Point mutations in a minibinder against an Actinomycetota septum formation protein

Target sequence: MRRTEMRAKAALAGAAMLLAGCSLTGPSTAAVGECVDLQLDATIVAELEGFDCSKEHDAEIYFKGDVTTGGDYDAAAIEREAADLCLVSFEDFVGVEYASSVLDVYYMFPQQDSWATGDRSVICAAYVLDAATGGVTRISGSLEGSAR

Starting binder sequence: QDIEKLKAFKNDDGGPPVKVIEEDDVIYIDARALTEKEFEELIKLVEEVFPDYEMEIEAVEKNGLISIMIALRKKQ

Computed backbone of the complex, before any changes:
Amino acid sequence: MRRTEMRAKAALAGAAMLLAGCSLTGPSTAAVGECVDLQLDATIVAELEGFDCSKEHDAEIYFKGDVTTGGDYDAAAIEREAADLCLVSFEDFVGVEYASSVLDVYYMFPQQDSWATGDRSVICAAYVLDAATGGVTRISGSLEGSAR
Amino acid sequence: QDIEKLKAFKNDDGGPPVKVIEEDDVIYIDARALTEKEFEELIKLVEEVFPDYEMEIEAVEKNGLISIMIALRKKQ
């Protein structure tokens, strides 16, 4: 078996947000069916402001739920469960399976301090992936049923 | 033609499936929140499915998990 060294150039600031979620400092009041702008280079976000999807936006919130991971804060375990939760409802929302969609998911899960206060919330937002850049294509209107 | 093997890639613990996007003459593979073992397995699978392609990888490691974007371009 070849020992795989990570050969990737770490252009970390440019690509990190687009391939990963973020943690929130507290539960967000943004609701399913609202749209948001993403803080693309942030790993911790203080406030997520939802607004009407008729306005131009980065992403649409399509699911909210709670992780069931117990015990002390384990960022990797929490992130994995958050990602799984967001994928459960993706196909029903978009109309096409995740692996074949040009849409991607931005999942948000509790930051350590928020976890300590009992926060277990997960927020799932769908966005149009610009695969060539790893970026977000801004849109207006809802992604629900878009079959993209 | 073996793209379906990549779309069927599953992490041992669940986790996100890989995403395959074809644009122009490039095949993009997006995989998120991989363990180090899953990352190694995915790279081997990509090399097996696309032996005639050059692979360019951008990767980020956060909290012990690896997220990657692979761009595949056919070798000259």

Every structure and effect described here came from computational prediction, and none was measured.

Step 1. Incorporating V60F was predicted to leave affinity essentially unaltered. V60, in the binder's third strand, had only grazed target A15, whereas the phenylalanine lay against target L18 and L19. An aromatic ring is a natural partner for leucines, but the added nonpolar contact brought no evident benefit, and the starting design remained the parent.

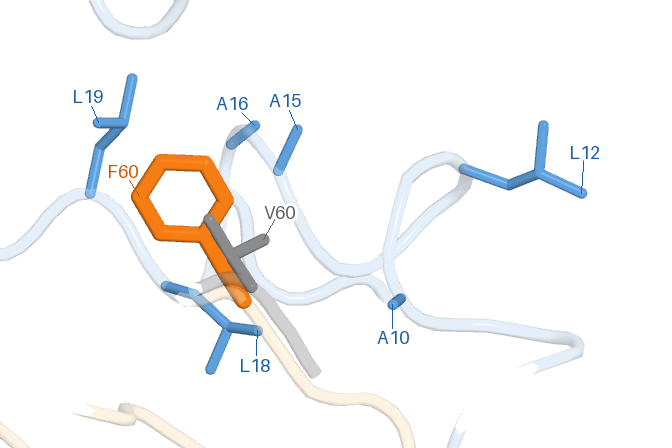
V60F near target A15, L18 and L19, with the old side chain in gray, the new one in orange and target residues in blue. Here and below, any dashes link polar atoms that lie close in one sampled model; the text counts only contacts that most of the models share.

Step 2. The E58N variant looked, in the prediction, like neither a better nor a worse binder than the parent. E58, also in the third strand, had made marginal contact with target A15. The shorter, neutral asparagine was just as loosely engaged, brushing target A13 and L18. Removing the charge in this way was not enough to matter, and the mutation was not kept.

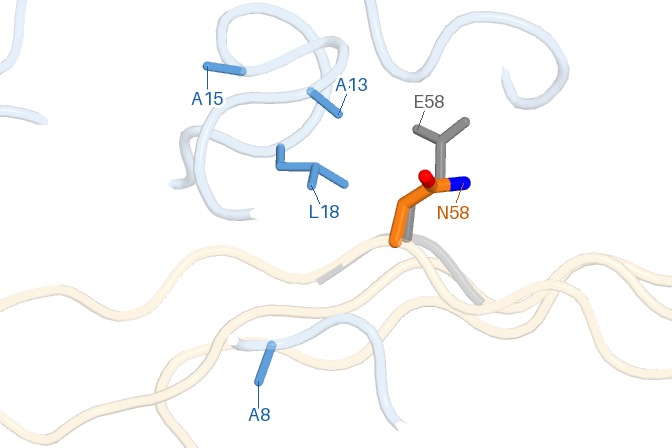
E58N with target A13, A15 and L18.

Step 3. When K44Q was applied, modelled binding persisted almost unchanged. Position 44 lay in the binder's second helix, where neither lysine nor glutamine held a steady contact with the target, so its charge probably counted for little. Binder I57 gained a contact with target M6, to no apparent effect. The parent was retained.

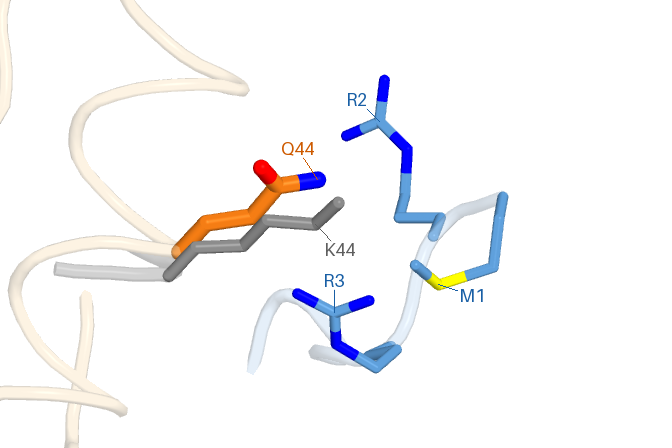
K44Q with target M1, R2 and R3.

Step 4. E58Q in the binder gave what was predicted to be a better binder than the parent. The glutamate's faint contact with target A15 was replaced by an equally faint one between glutamine and target L18, which did not explain the gain. A neutral side chain might suit these nonpolar neighbours, but asparagine had also been neutral and had not helped, so glutamine's greater length may have mattered too. The E58Q design became the parent.

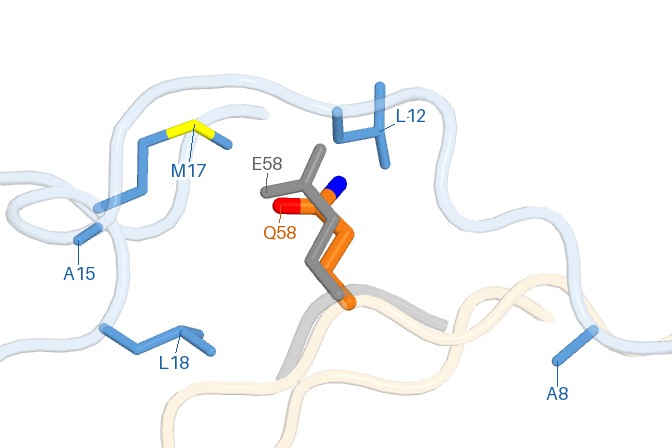
E58Q with target L12, A15 and L18.

Step 5. With G14H applied to the binder, computed binding stayed about flat. The loop glycine had formed a hydrogen bond to target R80 through its backbone. Histidine preserved that bond, rested against R80 and added a hydrogen bond to target D84, while binder V60 gained contact with target L19. Exposed polar groups must give up water to pair, which may be why the additions brought no net advantage. The mutation was not carried forward.

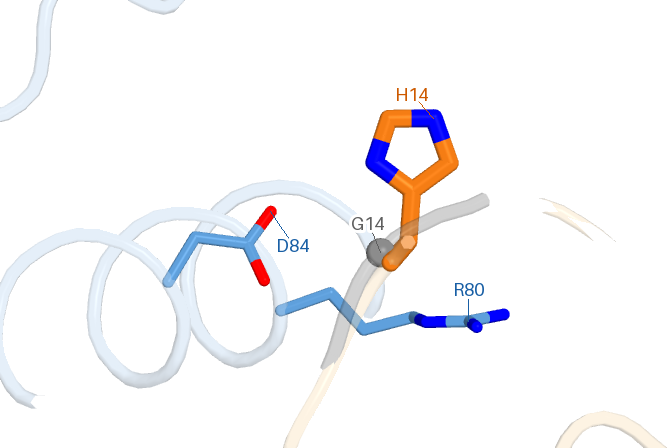
G14H with target R80 and D84.

Step 6. Incorporating T35Y was predicted to reduce affinity sharply. The threonine, in a binder loop, had lightly touched target R80. Tyrosine formed a hydrogen bond to that arginine, but the binder shifted on the target. Binder K7 lost contact with target A99, binder P16 left target A83, and the backbone bond from binder G15 to target D84 broke. New contacts, including binder I21 with target V102, did not compensate. The large ring apparently could not fit the original arrangement, and the parent stood.

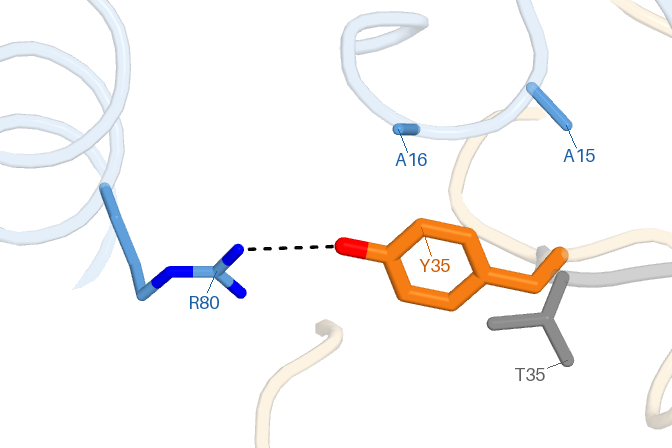
T35Y with target A15, A16 and R80, the old binder laid onto the new pose.

Step 7. The K19R variant was modelled as a worse binder than the parent and was dropped. From the binder's first strand, K19 had donated hydrogen bonds to the backbone of target Y98, S101 and L103. Arginine kept the bonds to S101 and L103 and formed a salt bridge with target D104, but it lost the bond to Y98, and binder K7 came away from target A99. Lysine's compact ammonium group probably suited this cluster of carbonyls better than a broad, flat guanidinium did.

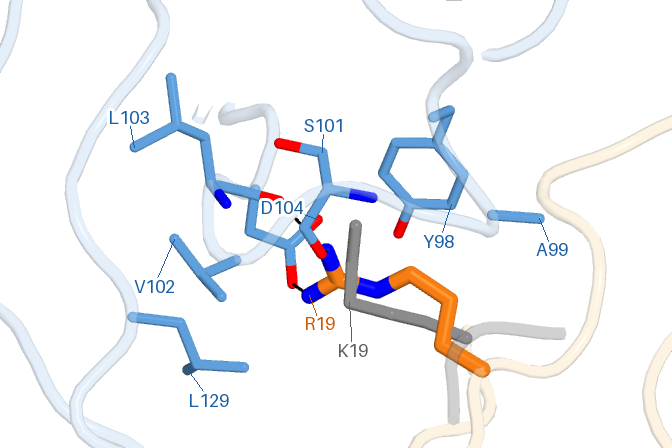
K19R with target Y98, S101, L103 and D104.

Step 8. When A33G was applied, predicted binding weakened. The backbone of this binder loop residue had been hydrogen-bonded to target R80, whereas glycine barely reached the arginine. Glycine has the same backbone bonding groups but more conformational freedom, so removing the methyl may have loosened the loop. Alanine was retained.

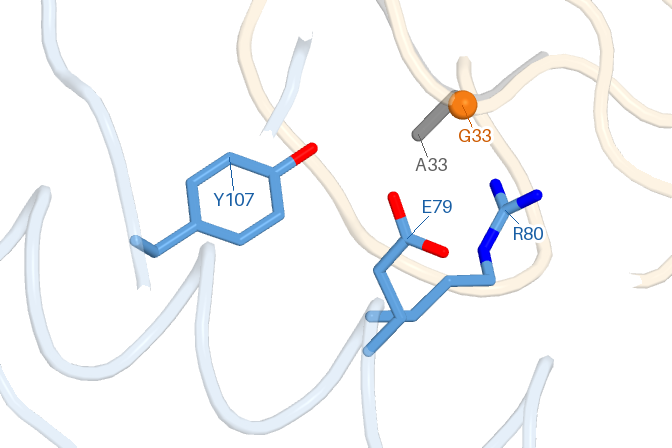
A33G with target E79, R80 and Y107.

Step 9. I21F in the binder yielded a poorer predicted binder than the parent. I21, in the first strand, had sat against target L129 and A131, and phenylalanine reached the same residues. Binder Y28, however, lost contact with target A132. Binder R32 gained a bond to the backbone of target L18, and binder V60 met target A16 and A20, without making up the deficit. The flat ring may have fitted this nonpolar patch less well than a branched chain, and it was not kept.

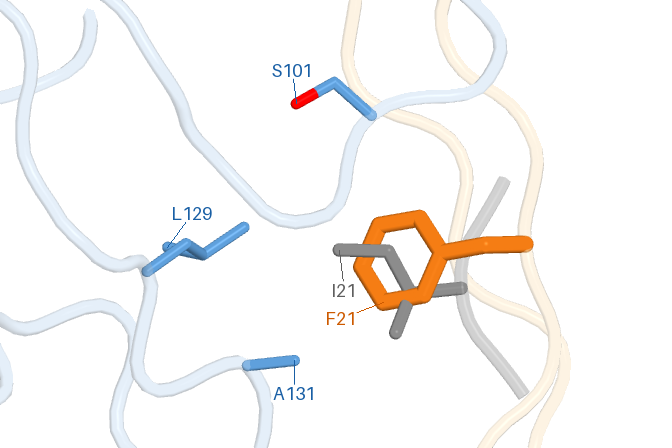
I21F with target S101, L129 and A131.

Step 10. With I21V applied to the binder, computed binding went down. Valine, a methylene smaller than isoleucine, no longer reached target L129 and only skimmed target S101 and A131. Binder P16 also lost contact with target Y98. Since both a larger and a smaller hydrophobic residue had fared worse, the site seemed to select for shape as well as nonpolar character. Isoleucine stayed.

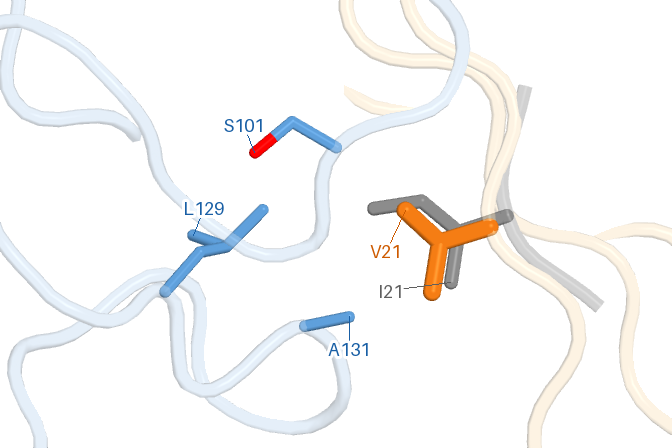
I21V with target S101, L129 and A131.

Step 11. Incorporating A33D was predicted to make little difference to affinity. In place of alanine's backbone bond to target R80, aspartate lay against target E79 and Y107 and formed a hydrogen bond to the tyrosine. This put its negative charge close to that of E79. Binder R32 drew against target D104 but lost its bond to target Y127. Gains and costs plausibly cancelled, whereas glycine had offered nothing in exchange for the same lost bond to R80. The parent was unchanged.

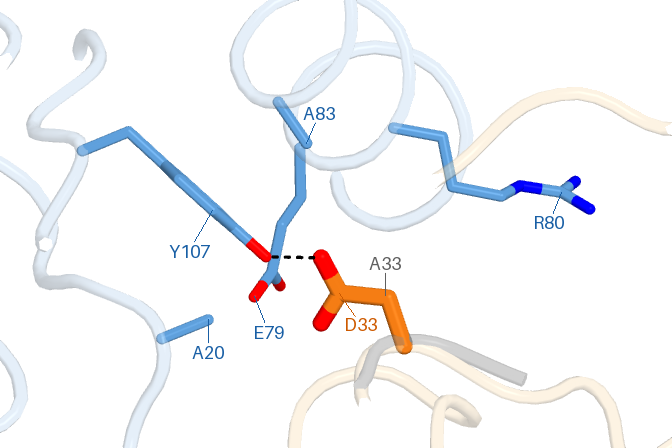
A33D with target E79, R80 and Y107.

Step 12. The I21Y variant looked like a far worse binder than the parent in the prediction. Tyrosine kept isoleucine's contact with target A131 but not with L129. Binder K19 moved against target A99 and lost its bond to the backbone of target Y98, while binder K7 and P16 lost their contacts with target A99 and Y98, respectively. Adding a polar hydroxyl to an already unsuitable ring probably disturbed the neighbouring interface as well. The mutation was discarded.

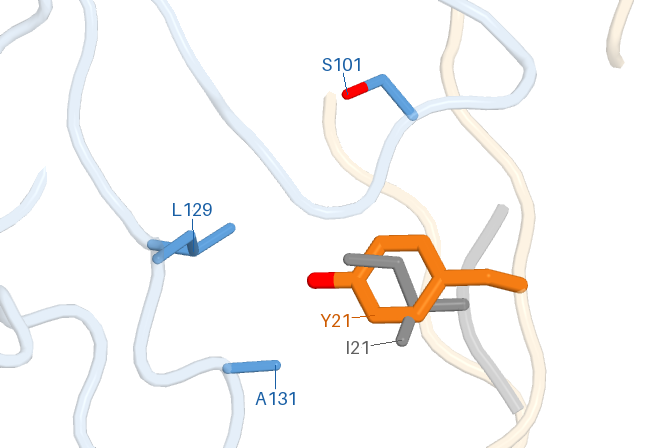
I21Y with target S101, L129 and A131.

Step 13. When M69Q was applied, the modelled interaction weakened. M69, in the binder's fourth strand, had rested on target L129. Glutamine, similar in length but polar, gave up that contact for a hydrogen bond to the backbone of target A131. As at binder position 21, covering the leucine with an aliphatic side chain appeared to be valuable, and methionine was kept.

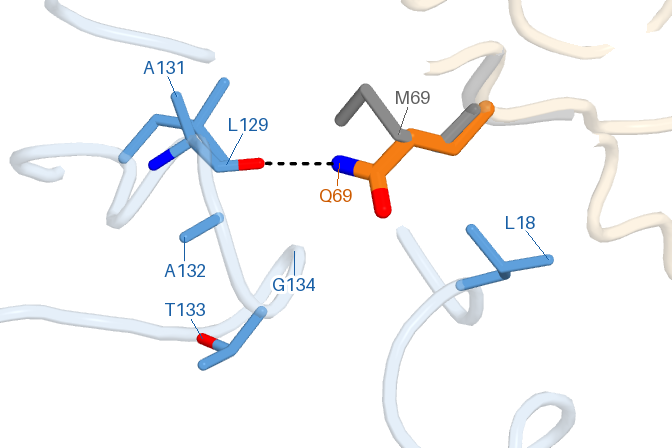
M69Q with target L129, A131 and A132.

Step 14. N11Y in the binder was predicted to bind more poorly than the parent. The loop asparagine had made no lasting contact with the target. Tyrosine lay against target R80, a reasonable partner for an aromatic ring, but the backbone bond between binder G15 and target D84 disappeared. Accommodating the ring may have pulled the loop out of position. The mutation was not adopted.

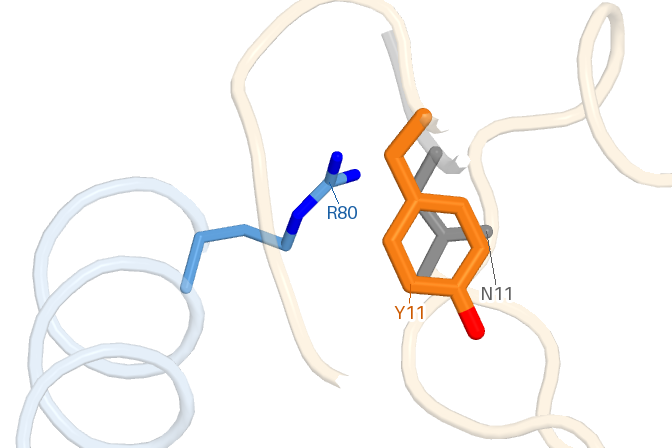
N11Y with target R80.

Step 15. With L65Y applied to the binder, predicted binding fell. L65, in the fourth strand, had nestled against target A76, E79 and R80, a helical surface where the carbon stems of charged side chains can support a leucine. Tyrosine found no steady contact, and the binder shifted. Binder G15, P16 and I21 lost their interactions with target D84, A83 and A131, respectively. The ring was presumably too large for the site, and leucine remained.

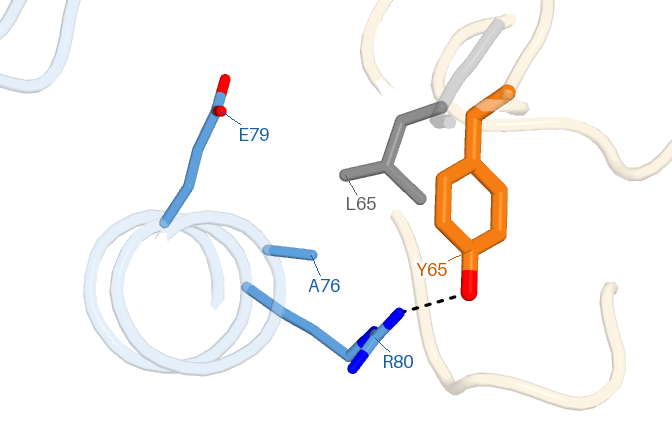
L65Y with target A76, E79 and R80.

Step 16. Incorporating G15V was predicted to boost affinity greatly. The loop glycine had offered a backbone hydrogen bond to target D84, whereas valine settled against D84, L87 and V88 on the target helix. The pose changed, and binder P16 and P17 lost contact with target Y98, with P16 also leaving target A83. In return, binder N11 met target R80 and formed a hydrogen bond to D84, and binder D13 made a salt bridge with R80. Valine probably helped both by covering nonpolar surface and by setting the loop in a new position. The G15V/E58Q design became the parent.

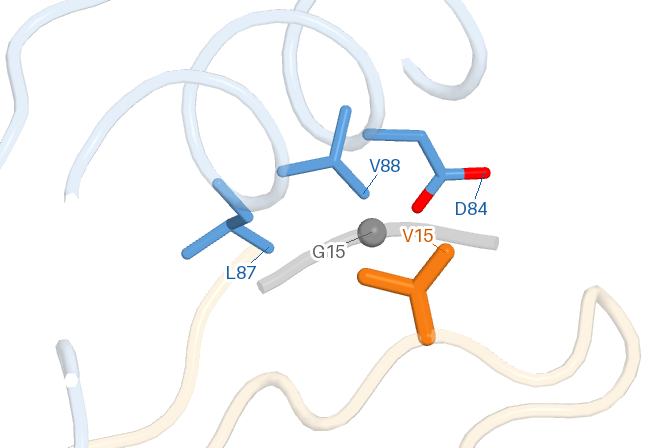
G15V with target D84, L87 and V88, the old binder laid onto the new pose.

Step 17. The I68P variant was modelled as a much worse binder than the parent. I68, in the fourth strand, had only brushed target L18, and proline did the same to target A13. Yet the binder moved: its R32 lost a bond to the backbone of target L19, and its N63 left target A75 and E79 for Y106. Proline lacks an amide hydrogen for strand pairing, so distortion of the binder's own sheet was the likely cause. The mutation was not kept.

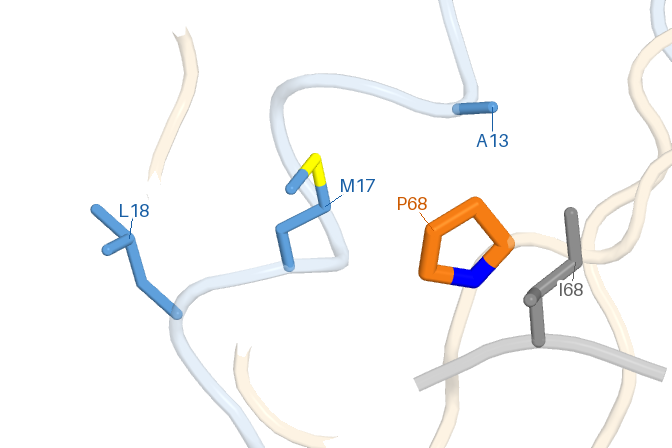
I68P with target A13, M17 and L18.

Step 18. When R32H was applied, computed binding held roughly steady. The loop arginine had formed a salt bridge with target D104 and hydrogen bonds to target Y127 and the backbone of target L19. Histidine instead lay against target A20, V105 and Y107 and formed hydrogen bonds to target Y98 and D104. Its polar ring apparently offered a different but comparable fit, so the salt bridge did not seem essential. The parent was retained.

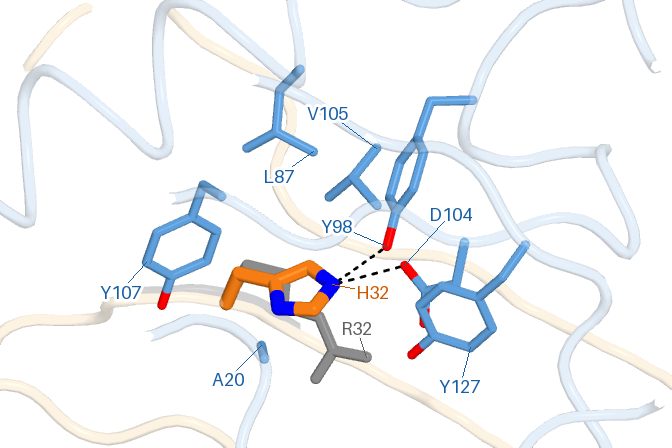
R32H with target Y98, D104, V105, Y107 and Y127.

The best design overall was G15V/E58Q, which had a confidently modelled interface and was predicted to bind far better than the starting design.

Final binder sequence: QDIEKLKAFKNDDGVPPVKVIEEDDVIYIDARALTEKEFEELIKLVEEVFPDYEMEIQAVEKNGLISIMIALRKKQ

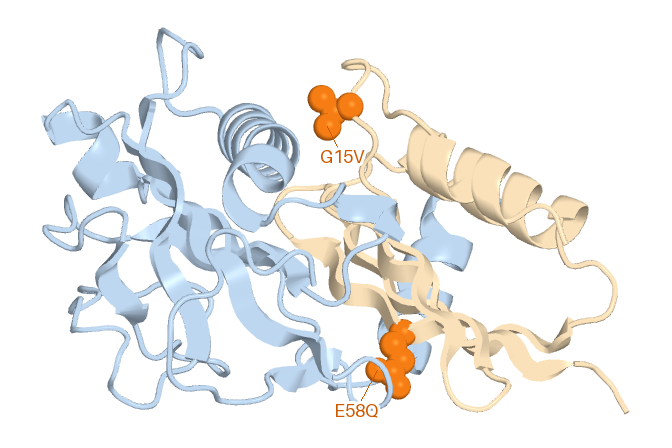
The final complex, with the target in pale blue, the binder in pale orange and the side chains that differ from the start as orange spheres.

Against this target, the predictions favored aliphatic side chains of well-matched size at the nonpolar sites. These were valine at binder position 15 against target L87 and V88, leucine at 65 against target A76, E79 and R80, and isoleucine at 21 with methionine at 69 around target L129 and A131. Glutamine was preferred at binder position 58, for reasons the contacts left unclear.

Among the polar contacts, the predictions favored lysine at binder position 19 for the backbone carbonyls of target Y98, S101 and L103. Binder position 32 accepted either arginine or histidine as a partner for target D104, and position 33 accepted alanine or aspartate. In the final model, binder N11, D13 and E38 engaged the target's R80 and D84 region, and binder V20 paired backbone to backbone with target A99, although the contributions of these contacts were not isolated.

The predictions argued against tyrosine at binder positions 11, 21, 35 and 65, phenylalanine or valine at 21, arginine at 19, glycine at 33, glutamine at 69 and proline at 68. An added hydrogen bond or salt bridge was no assurance of better predicted binding, particularly when it displaced an existing contact.